Biochemist: The target is a DUF4325 domain-containing protein from Acinetobacter, possibly just one domain of it: MIKVFSLPYGDLASRTLAVPFRQMLETAFIEDKSSIIELDLKAVQSISESYADELFGILVKEFGVETVLDRMKIINADDYVLESIASVIDRRATNFC

The starting nanobody, numbered sequentially along its chain, is: EVQLVESGGGLVQPGGSLRLSCAASGFFFKIHTGAWYRQAPGKGRELVAGISDSGRTRYADSVKGRFTISRDNAKNTLYLQMNSLRPEDTAVYYCAALVADLRTPVAEWHWGQGTLVTVSS

Predicted structure:
């Protein structure tokens, strides 16, 4: 089953505003462990490191990089937004010490 | 449908070198960002090295100075040059890539099948 979520319009900069979207994604990961989560980023003009970390980085910390990458598709994202998201995921998958 | 096809694994002695390759199949697919992960028995997959679309690289501390990630965009291929190999580098190595479909604005992560690297005397 594919579950579709749309991120809001504009320049996504506030970590606090990312929390509700992260919580929706958490629920989707838990409710159906076989579902594919499709994120529509058509409205996203830019994404800050802190917003991306709250939304995606915390998911990697919580569910593991393997689960997040296996189950997530991104549609309609600009290349620099994709790069920011991938950077945050890689950072959470790397040993910081 | 895109497939990531890995090659280059094998048995090598300590201090030796291997070069892993990961090619994306499919006419319409482009590797946007790429990474190499590894998995030792009984452990989760951990990042070894990553490379961005712009060529920026990142390495796990345990491999810095010994491993080099690179890419060839014309061949749609990722590489991992592994030098000064140690027994603790023994693992199944997976490429992972965020692959863009040139026909649609879809990007999704794909894993390769894995290639075994064994470092022992």
């Amino acid at each position: 089953m594919i579950k579709v979520f749309s991120l809001p319009y504009g320049d996504l900069a506030s970590r606090t505003l990312a929390v509700p979207f992260r919580q929706m994604l958490e629920t989707a990961f838990i409710e159906d462990k076989s579902s594919i989560i499709e994120l529509d980023l058509k409205a996203v003009q830019s994404i800050s490191e802190s917003y991306a970390d709250e939304l995606f980085g915390i998911l990697v910390k919580e569910f593991g990089v393997e689960t997040v990458l296996d189950r997530m598709k991104i549609i309609n994202a600009d290349d620099y937004v994709l790069e920011s998201i991938a950077s945050v995921i890689d950072r959470r998958a790397t040993n910081f010490c | 449908e895109v497939q990531l096809v890995e090659s280059g694994g094998g048995l090598v002695q300590p201090g030796g070198s291997l070069r892993l390759s990961c090619a994306a199949s499919g006419f319409f697919f482009k590797i946007h960002t790429g990474a190499w992960y590894r998995q030792a028995p009984g452990k989760g997959r951990e990042l070894v090295a990553g490379i961005s679309d712009s060529g920026r690289t990142r390495y796990a501390d345990s491999v810095k100075g010994r491993f080099t990630i690179s890419r060839d965009n014309a061949k749609n291929t990722l590489y991992l040059q592994m030098n000064s190999l140690r027994p603790e580098d023994t693992a199944v190595y997976y490429c992972a890539a965020l692959v863009a479909d040139l026909r649609t604005p879809v990007a999704e992560w794909h894993w390769g099948q894995g290639t075994l690297v064994t470092v022992s005397s």

Structural biologist: All the structures and binding effects we discuss are computed predictions, not measurements.

Biochemist: The first step changes the binder's tryptophan 109 to lysine. What happens?

Structural biologist: Trp109, in CDR3, lies against the target's Leu69, Ala86 and Ile89. The variant is expected to be a far weaker binder. It cannot be placed reliably on the target, probably because a charged chain suits this hydrophobic patch poorly. Trp109 stays.

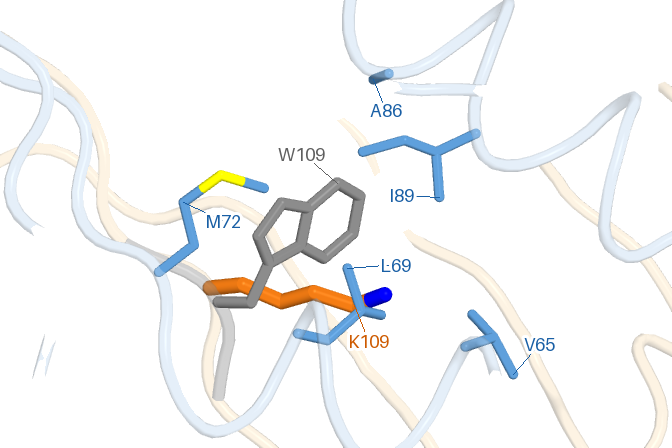
Binder tryptophan 109 (gray) to lysine (orange), overlaid on the earlier pose, with target Val65, Leu69, Met72, Ala86 and Ile89 in blue. Throughout, dashed lines are the polar contacts of just the one model drawn; only those that persist from model to model count as bonds in the text.

Biochemist: What about alanine 100 to lysine, also in CDR3?

Structural biologist: Ala100 has no consistent contact with the target. The predicted effect is strongly positive. Lys100 forms a salt bridge with the target's Asp79 and touches Leu82, so length and positive charge probably both help. This becomes the best design so far.

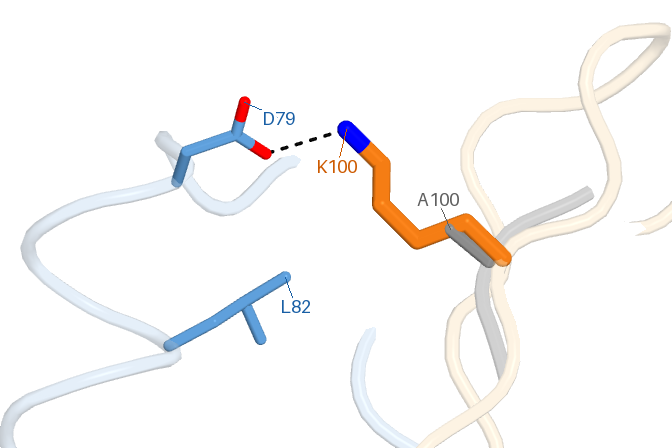
Binder alanine 100 to lysine, with target Asp79 and Leu82.

Biochemist: And arginine 58 to asparagine, in CDR2?

Structural biologist: Arg58 only grazes the target's Ser87 and Asp90. Predicted binding is about the same. Asparagine still brushes Asp90, and there seems little to lose here. Arg58 remains.

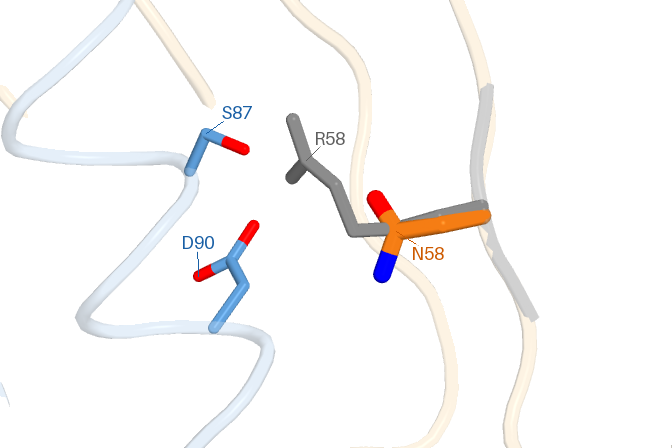
Binder arginine 58 to asparagine, with target Ser87 and Asp90.

Biochemist: How does arginine 56 to lysine fare in that loop?

Structural biologist: Arg56 makes a salt bridge with the target's Glu83. The predicted effect is neutral. Lysine scarcely reaches Glu83, which suggests the bridge contributes little. The replacement is not kept.

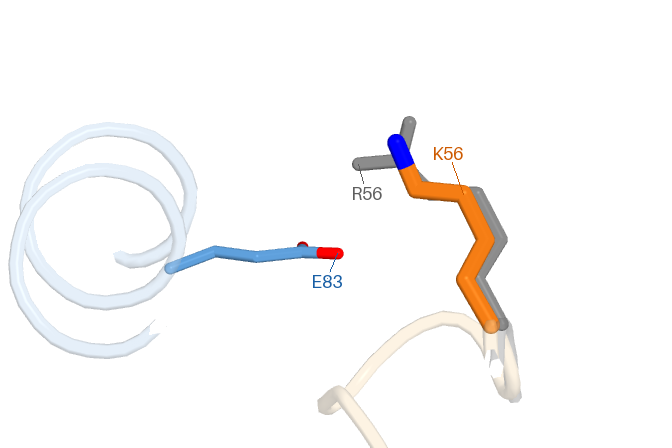
Binder arginine 56 to lysine, with target Glu83.

Biochemist: What does leucine 98 to isoleucine do in CDR3?

Structural biologist: Leu98 rests against the target's Leu82. The variant is a much poorer predicted binder. Isoleucine only skims Leu82 and Ala86, and a new salt bridge from binder Glu108 to target Lys73 does not compensate. Branching nearer the backbone probably spoils the fit against this helix, so Leu98 stays.

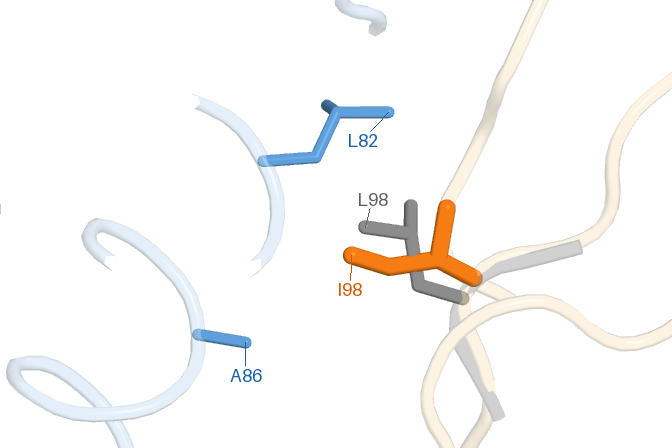
Binder leucine 98 to isoleucine, with target Leu82 and Ala86.

Biochemist: And histidine 32 to isoleucine, in CDR1?

Structural biologist: His32 touches the target's Asp79, Leu82 and Glu83, and hydrogen-bonds to the Asp79 backbone. This variant is expected to be a stronger binder. Isoleucine keeps those neighbors without the hydrogen bond. Binder Lys30 gains a salt bridge to Asp79, Lys100 bonds to the target's Ala77 backbone, and binder Asp53 no longer sits near the like-charged Asp79, though binder Ser52 loses its bond to Glu83. The benefit may come from these shifts as well as nonpolar contact with Leu82. Ile32 is carried forward.

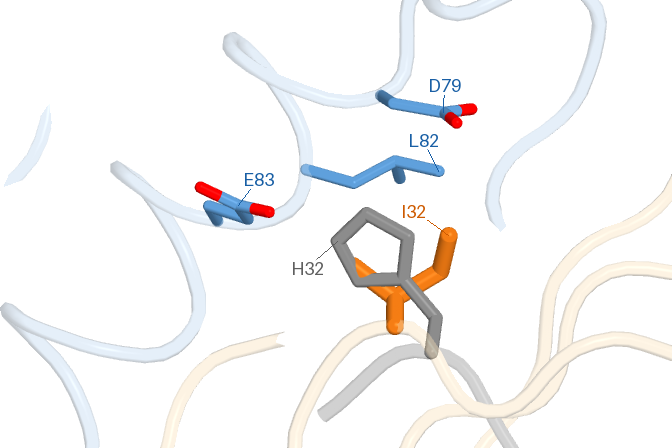
Binder histidine 32 to isoleucine, with target Asp79, Leu82 and Glu83.

Biochemist: What comes of aspartate 53 to threonine, in CDR2?

Structural biologist: Asp53 now sits near another negative charge, the target's Glu83. Predicted binding hardly moves. Threonine removes that pairing and lightly touches Glu83, but binder Arg56 and Arg58 lose polar contacts with the target, perhaps offsetting any relief. Asp53 remains.

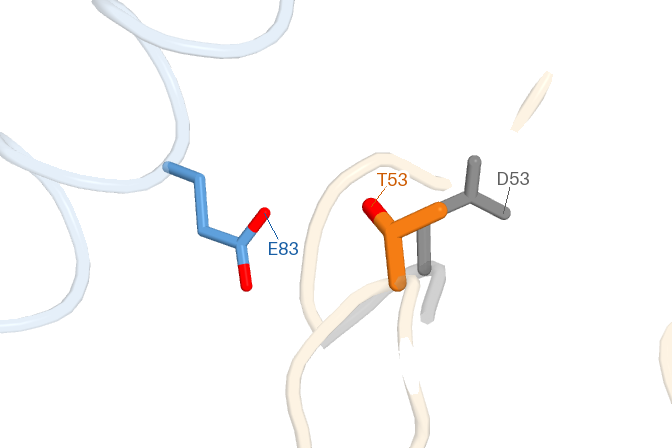
Binder aspartate 53 to threonine, with target Glu83.

Biochemist: How about threonine 33 to histidine, in CDR1?

Structural biologist: Thr33 contacts the target's Glu83 and Ala86. The result is a better predicted binder. Histidine keeps Ala86 and reaches along the helix to hydrogen-bond with Asp90. That bond plausibly outweighs those lost from binder Tyr37 to Asp90 and from binder Arg58 to target Ser87. His33 joins the best design so far.

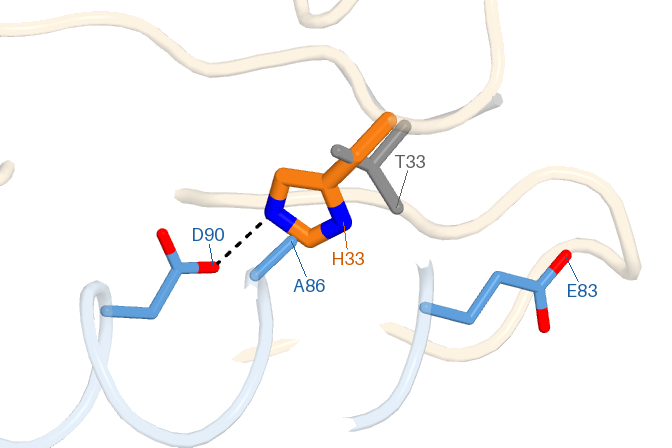
Binder threonine 33 to histidine, with target Glu83, Ala86 and Asp90.

Biochemist: What happens with the binder's tryptophan 109 to leucine?

Structural biologist: Trp109 now spans the target's Leu69, Met72, Ile74, Ala86 and Ile89. The predicted effect is strongly negative. Leucine retains only Leu69, which suggests that hydrophobicity cannot substitute for the broad ring. Trp109 is kept.

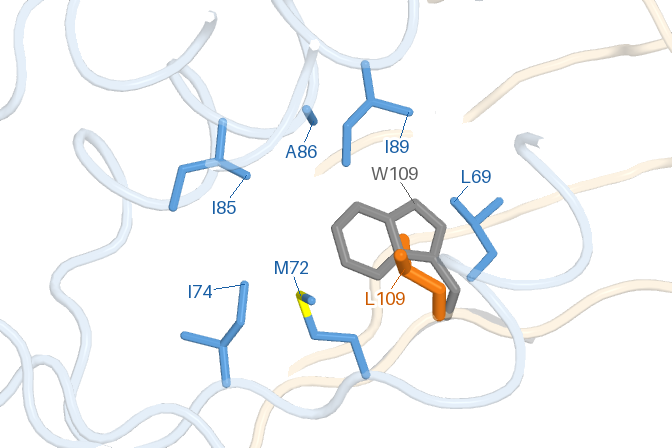
Binder tryptophan 109 to leucine, with target Leu69, Met72, Ile74, Ile85, Ala86 and Ile89.

Biochemist: And alanine 107 to lysine, in CDR3?

Structural biologist: Ala107 makes a backbone-to-backbone hydrogen bond with Ile74, on a target strand, and touches the target's Leu82. The variant is expected to be a much weaker binder. Those contacts persist, though binder Lys100 loses its bond to target Ala77 and binder Asp53 nears target Asp79 again. The contacts don't fully explain so large a drop, but a long, charged chain may sit badly among nonpolar neighbors. Ala107 stays.

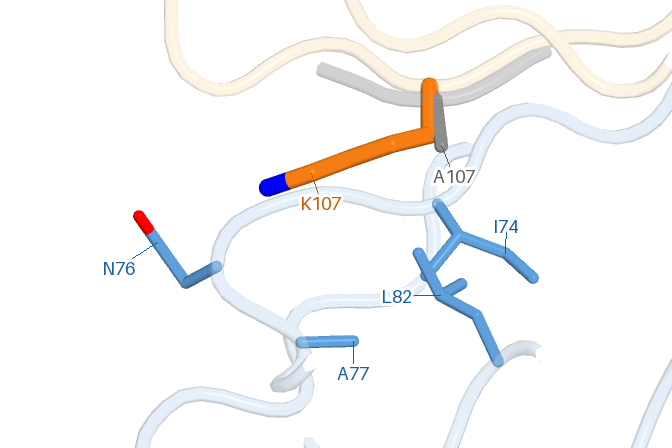
Binder alanine 107 to lysine, with target Ile74, Asn76, Ala77 and Leu82.

Biochemist: What about tyrosine 59 to leucine, in CDR2?

Structural biologist: Tyr59 makes no lasting contact with the target. The predicted effect is negligible. Leucine makes none either, presumably the reason, and it is not adopted.

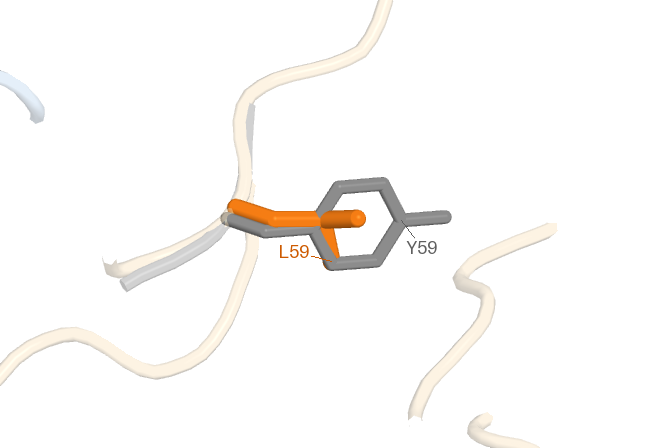
Binder tyrosine 59 to leucine, with no target residue near enough to draw.

Biochemist: How does the binder's arginine 58 to leucine turn out?

Structural biologist: In the best design so far, Arg58 lies against the target's Asp90 and Arg91. The variant is expected to bind about as well. Leucine keeps only Arg91, so this contact with Asp90 appears dispensable. Arg58 remains.

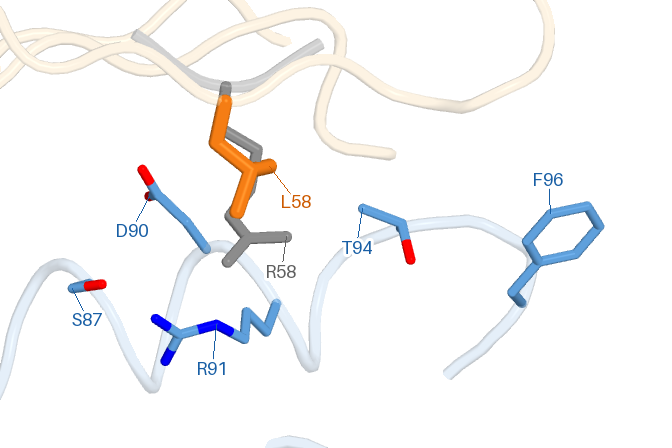
Binder arginine 58 to leucine, with target Ser87, Asp90, Arg91, Thr94 and Phe96.

Biochemist: And arginine 58 to tyrosine?

Structural biologist: The arginine starts from the same contacts, and predicted binding is again essentially unchanged. Tyrosine touches the target's Asp90 and Arg91 too, so the position seems to accept quite different chemistry. Tyrosine is not carried forward.

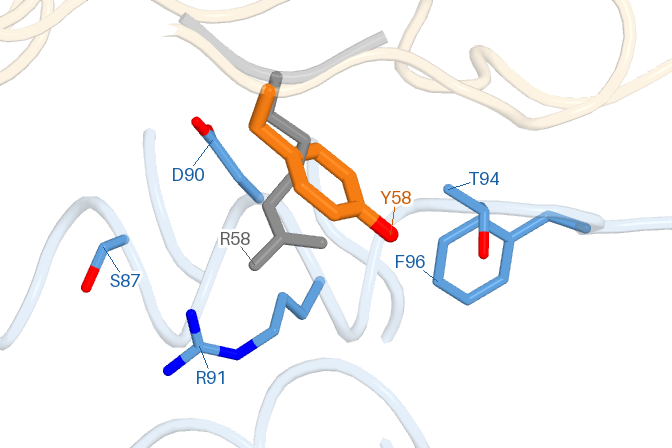
Binder arginine 58 to tyrosine, with target Ser87, Asp90, Arg91, Thr94 and Phe96.

Biochemist: What does the binder's arginine 56 to leucine do?

Structural biologist: At this step Arg56 only brushes the target's Glu83. The variant is a comparable predicted binder. Leucine has no stable contact, again suggesting that a positive charge is unnecessary here. Arg56 stays.

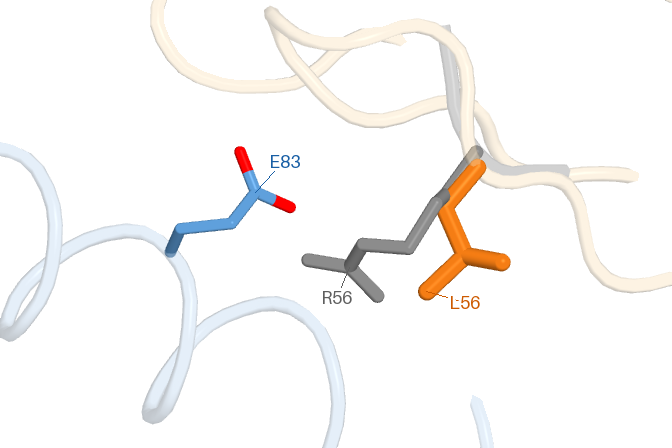
Binder arginine 56 to leucine, with target Glu83.

Biochemist: And the binder's tyrosine 59 to threonine?

Structural biologist: Tyr59 still has no regular partner on the target. The predicted effect is neutral. Threonine finds none either, as fits a position outside the interface, and Tyr59 is retained.

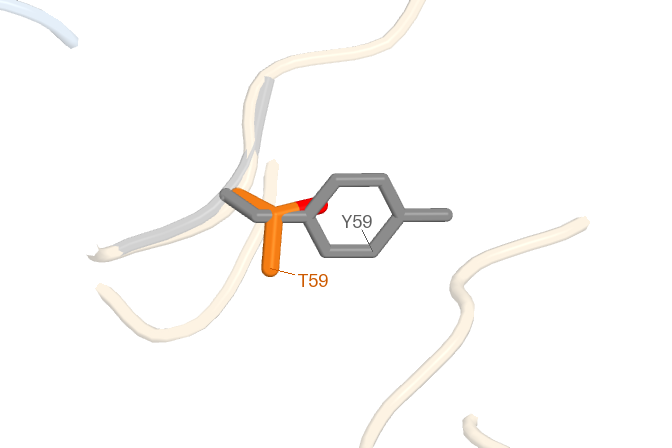
Binder tyrosine 59 to threonine, with no target residue near enough to draw.

Biochemist: How about glutamate 108 to serine, in CDR3?

Structural biologist: Glu108 leans on the target's Lys73. Predicted binding holds about level. Serine only grazes the target's Met72 and Lys73, so the longer acidic chain apparently adds little. Glu108 remains.

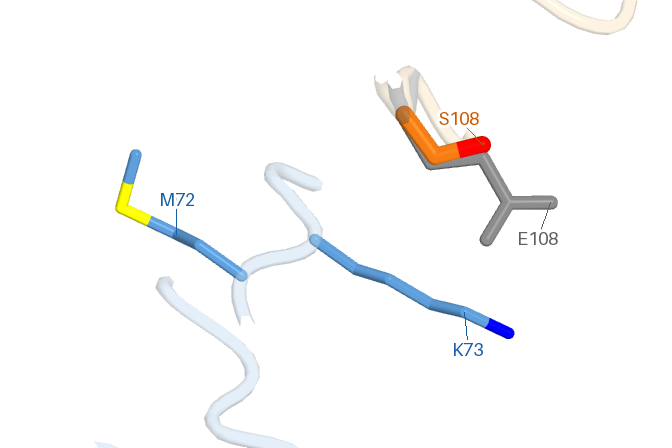
Binder glutamate 108 to serine, with target Met72 and Lys73.

Biochemist: What follows from the binder's alanine 107 to valine?

Structural biologist: Ala107 has its backbone bond to the target's Ile74 and its contact with Leu82. The variant is expected to be a similar binder. Valine keeps both and also nestles against Ile74, while binder Val106 loses touch with target Ile75. A compact nonpolar group seems acceptable where lysine is not. Ala107 stays.

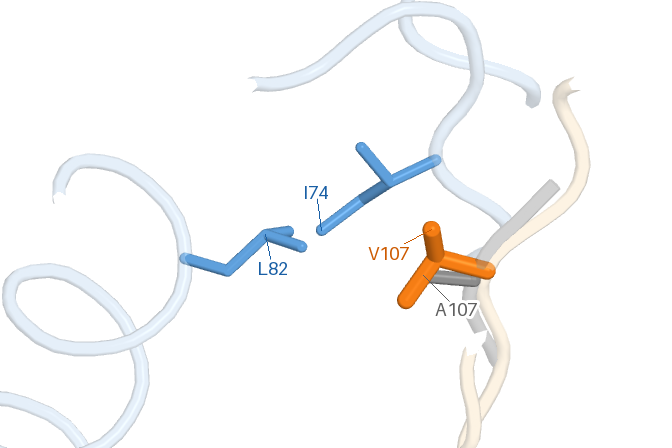
Binder alanine 107 to valine, with target Ile74 and Leu82.

Biochemist: And the binder's tryptophan 109 to serine?

Structural biologist: Trp109 covers the target's Leu69, Met72, Ile74, Ala86 and Ile89. The variant is a poorer predicted binder. Serine touches only Leu69, so lost hydrophobic coverage is again the likely cause, though the contacts don't explain why it costs less than leucine. Trp109 is retained.

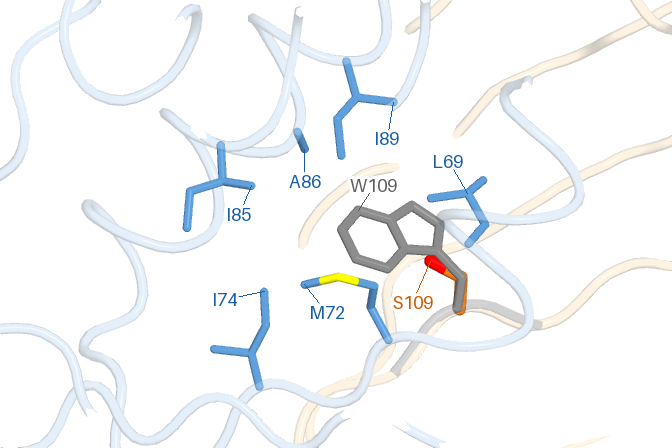
Binder tryptophan 109 to serine, with target Leu69, Met72, Ile74, Ile85, Ala86 and Ile89.

Biochemist: Which design is best overall?

Structural biologist: The one carrying Ile32, His33 and Lys100, which is expected to be a far stronger binder than the start: EVQLVESGGGLVQPGGSLRLSCAASGFFFKIIHGAWYRQAPGKGRELVAGISDSGRTRYADSVKGRFTISRDNAKNTLYLQMNSLRPEDTAVYYCAALVKDLRTPVAEWHWGQGTLVTVSS

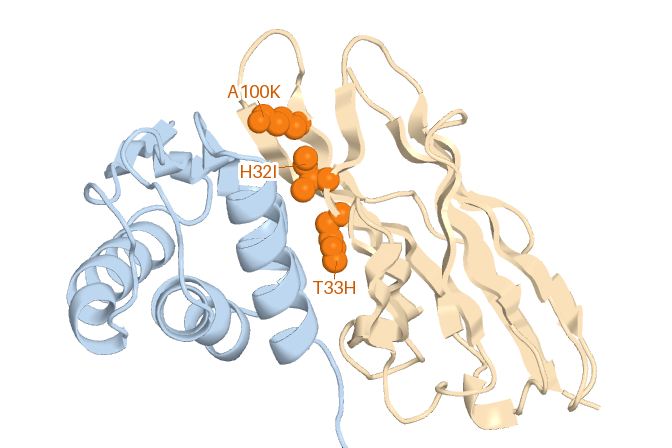
The whole final complex, with the target pale blue, the binder pale orange and the side chains that differ from the start as orange spheres.

Biochemist: So what does this target want from a binder?

Structural biologist: The predictions favor a close hydrophobic fit from CDR3, with tryptophan at 109 across the target's patch around Leu69 and Ile89, and leucine at 98 against its Leu82. At binder position 107, whose backbone pairs with the target's strand, they favor something small and nonpolar, alanine or valine.

Along the target's acidic helix, they favor lysine at binder position 100 to meet Asp79, isoleucine at 32 beside Leu82, and histidine at 33 to hydrogen-bond with Asp90. Framework residues Tyr37, Arg45, Leu47 and Trp111 also contact the target in the model, but no step tests them.

The predictions disfavor giving up the ring at 109, isoleucine at 98 and lysine at 107. Binder positions 53, 56, 58, 59 and 108 tolerate the replacements tried, with no predicted gain.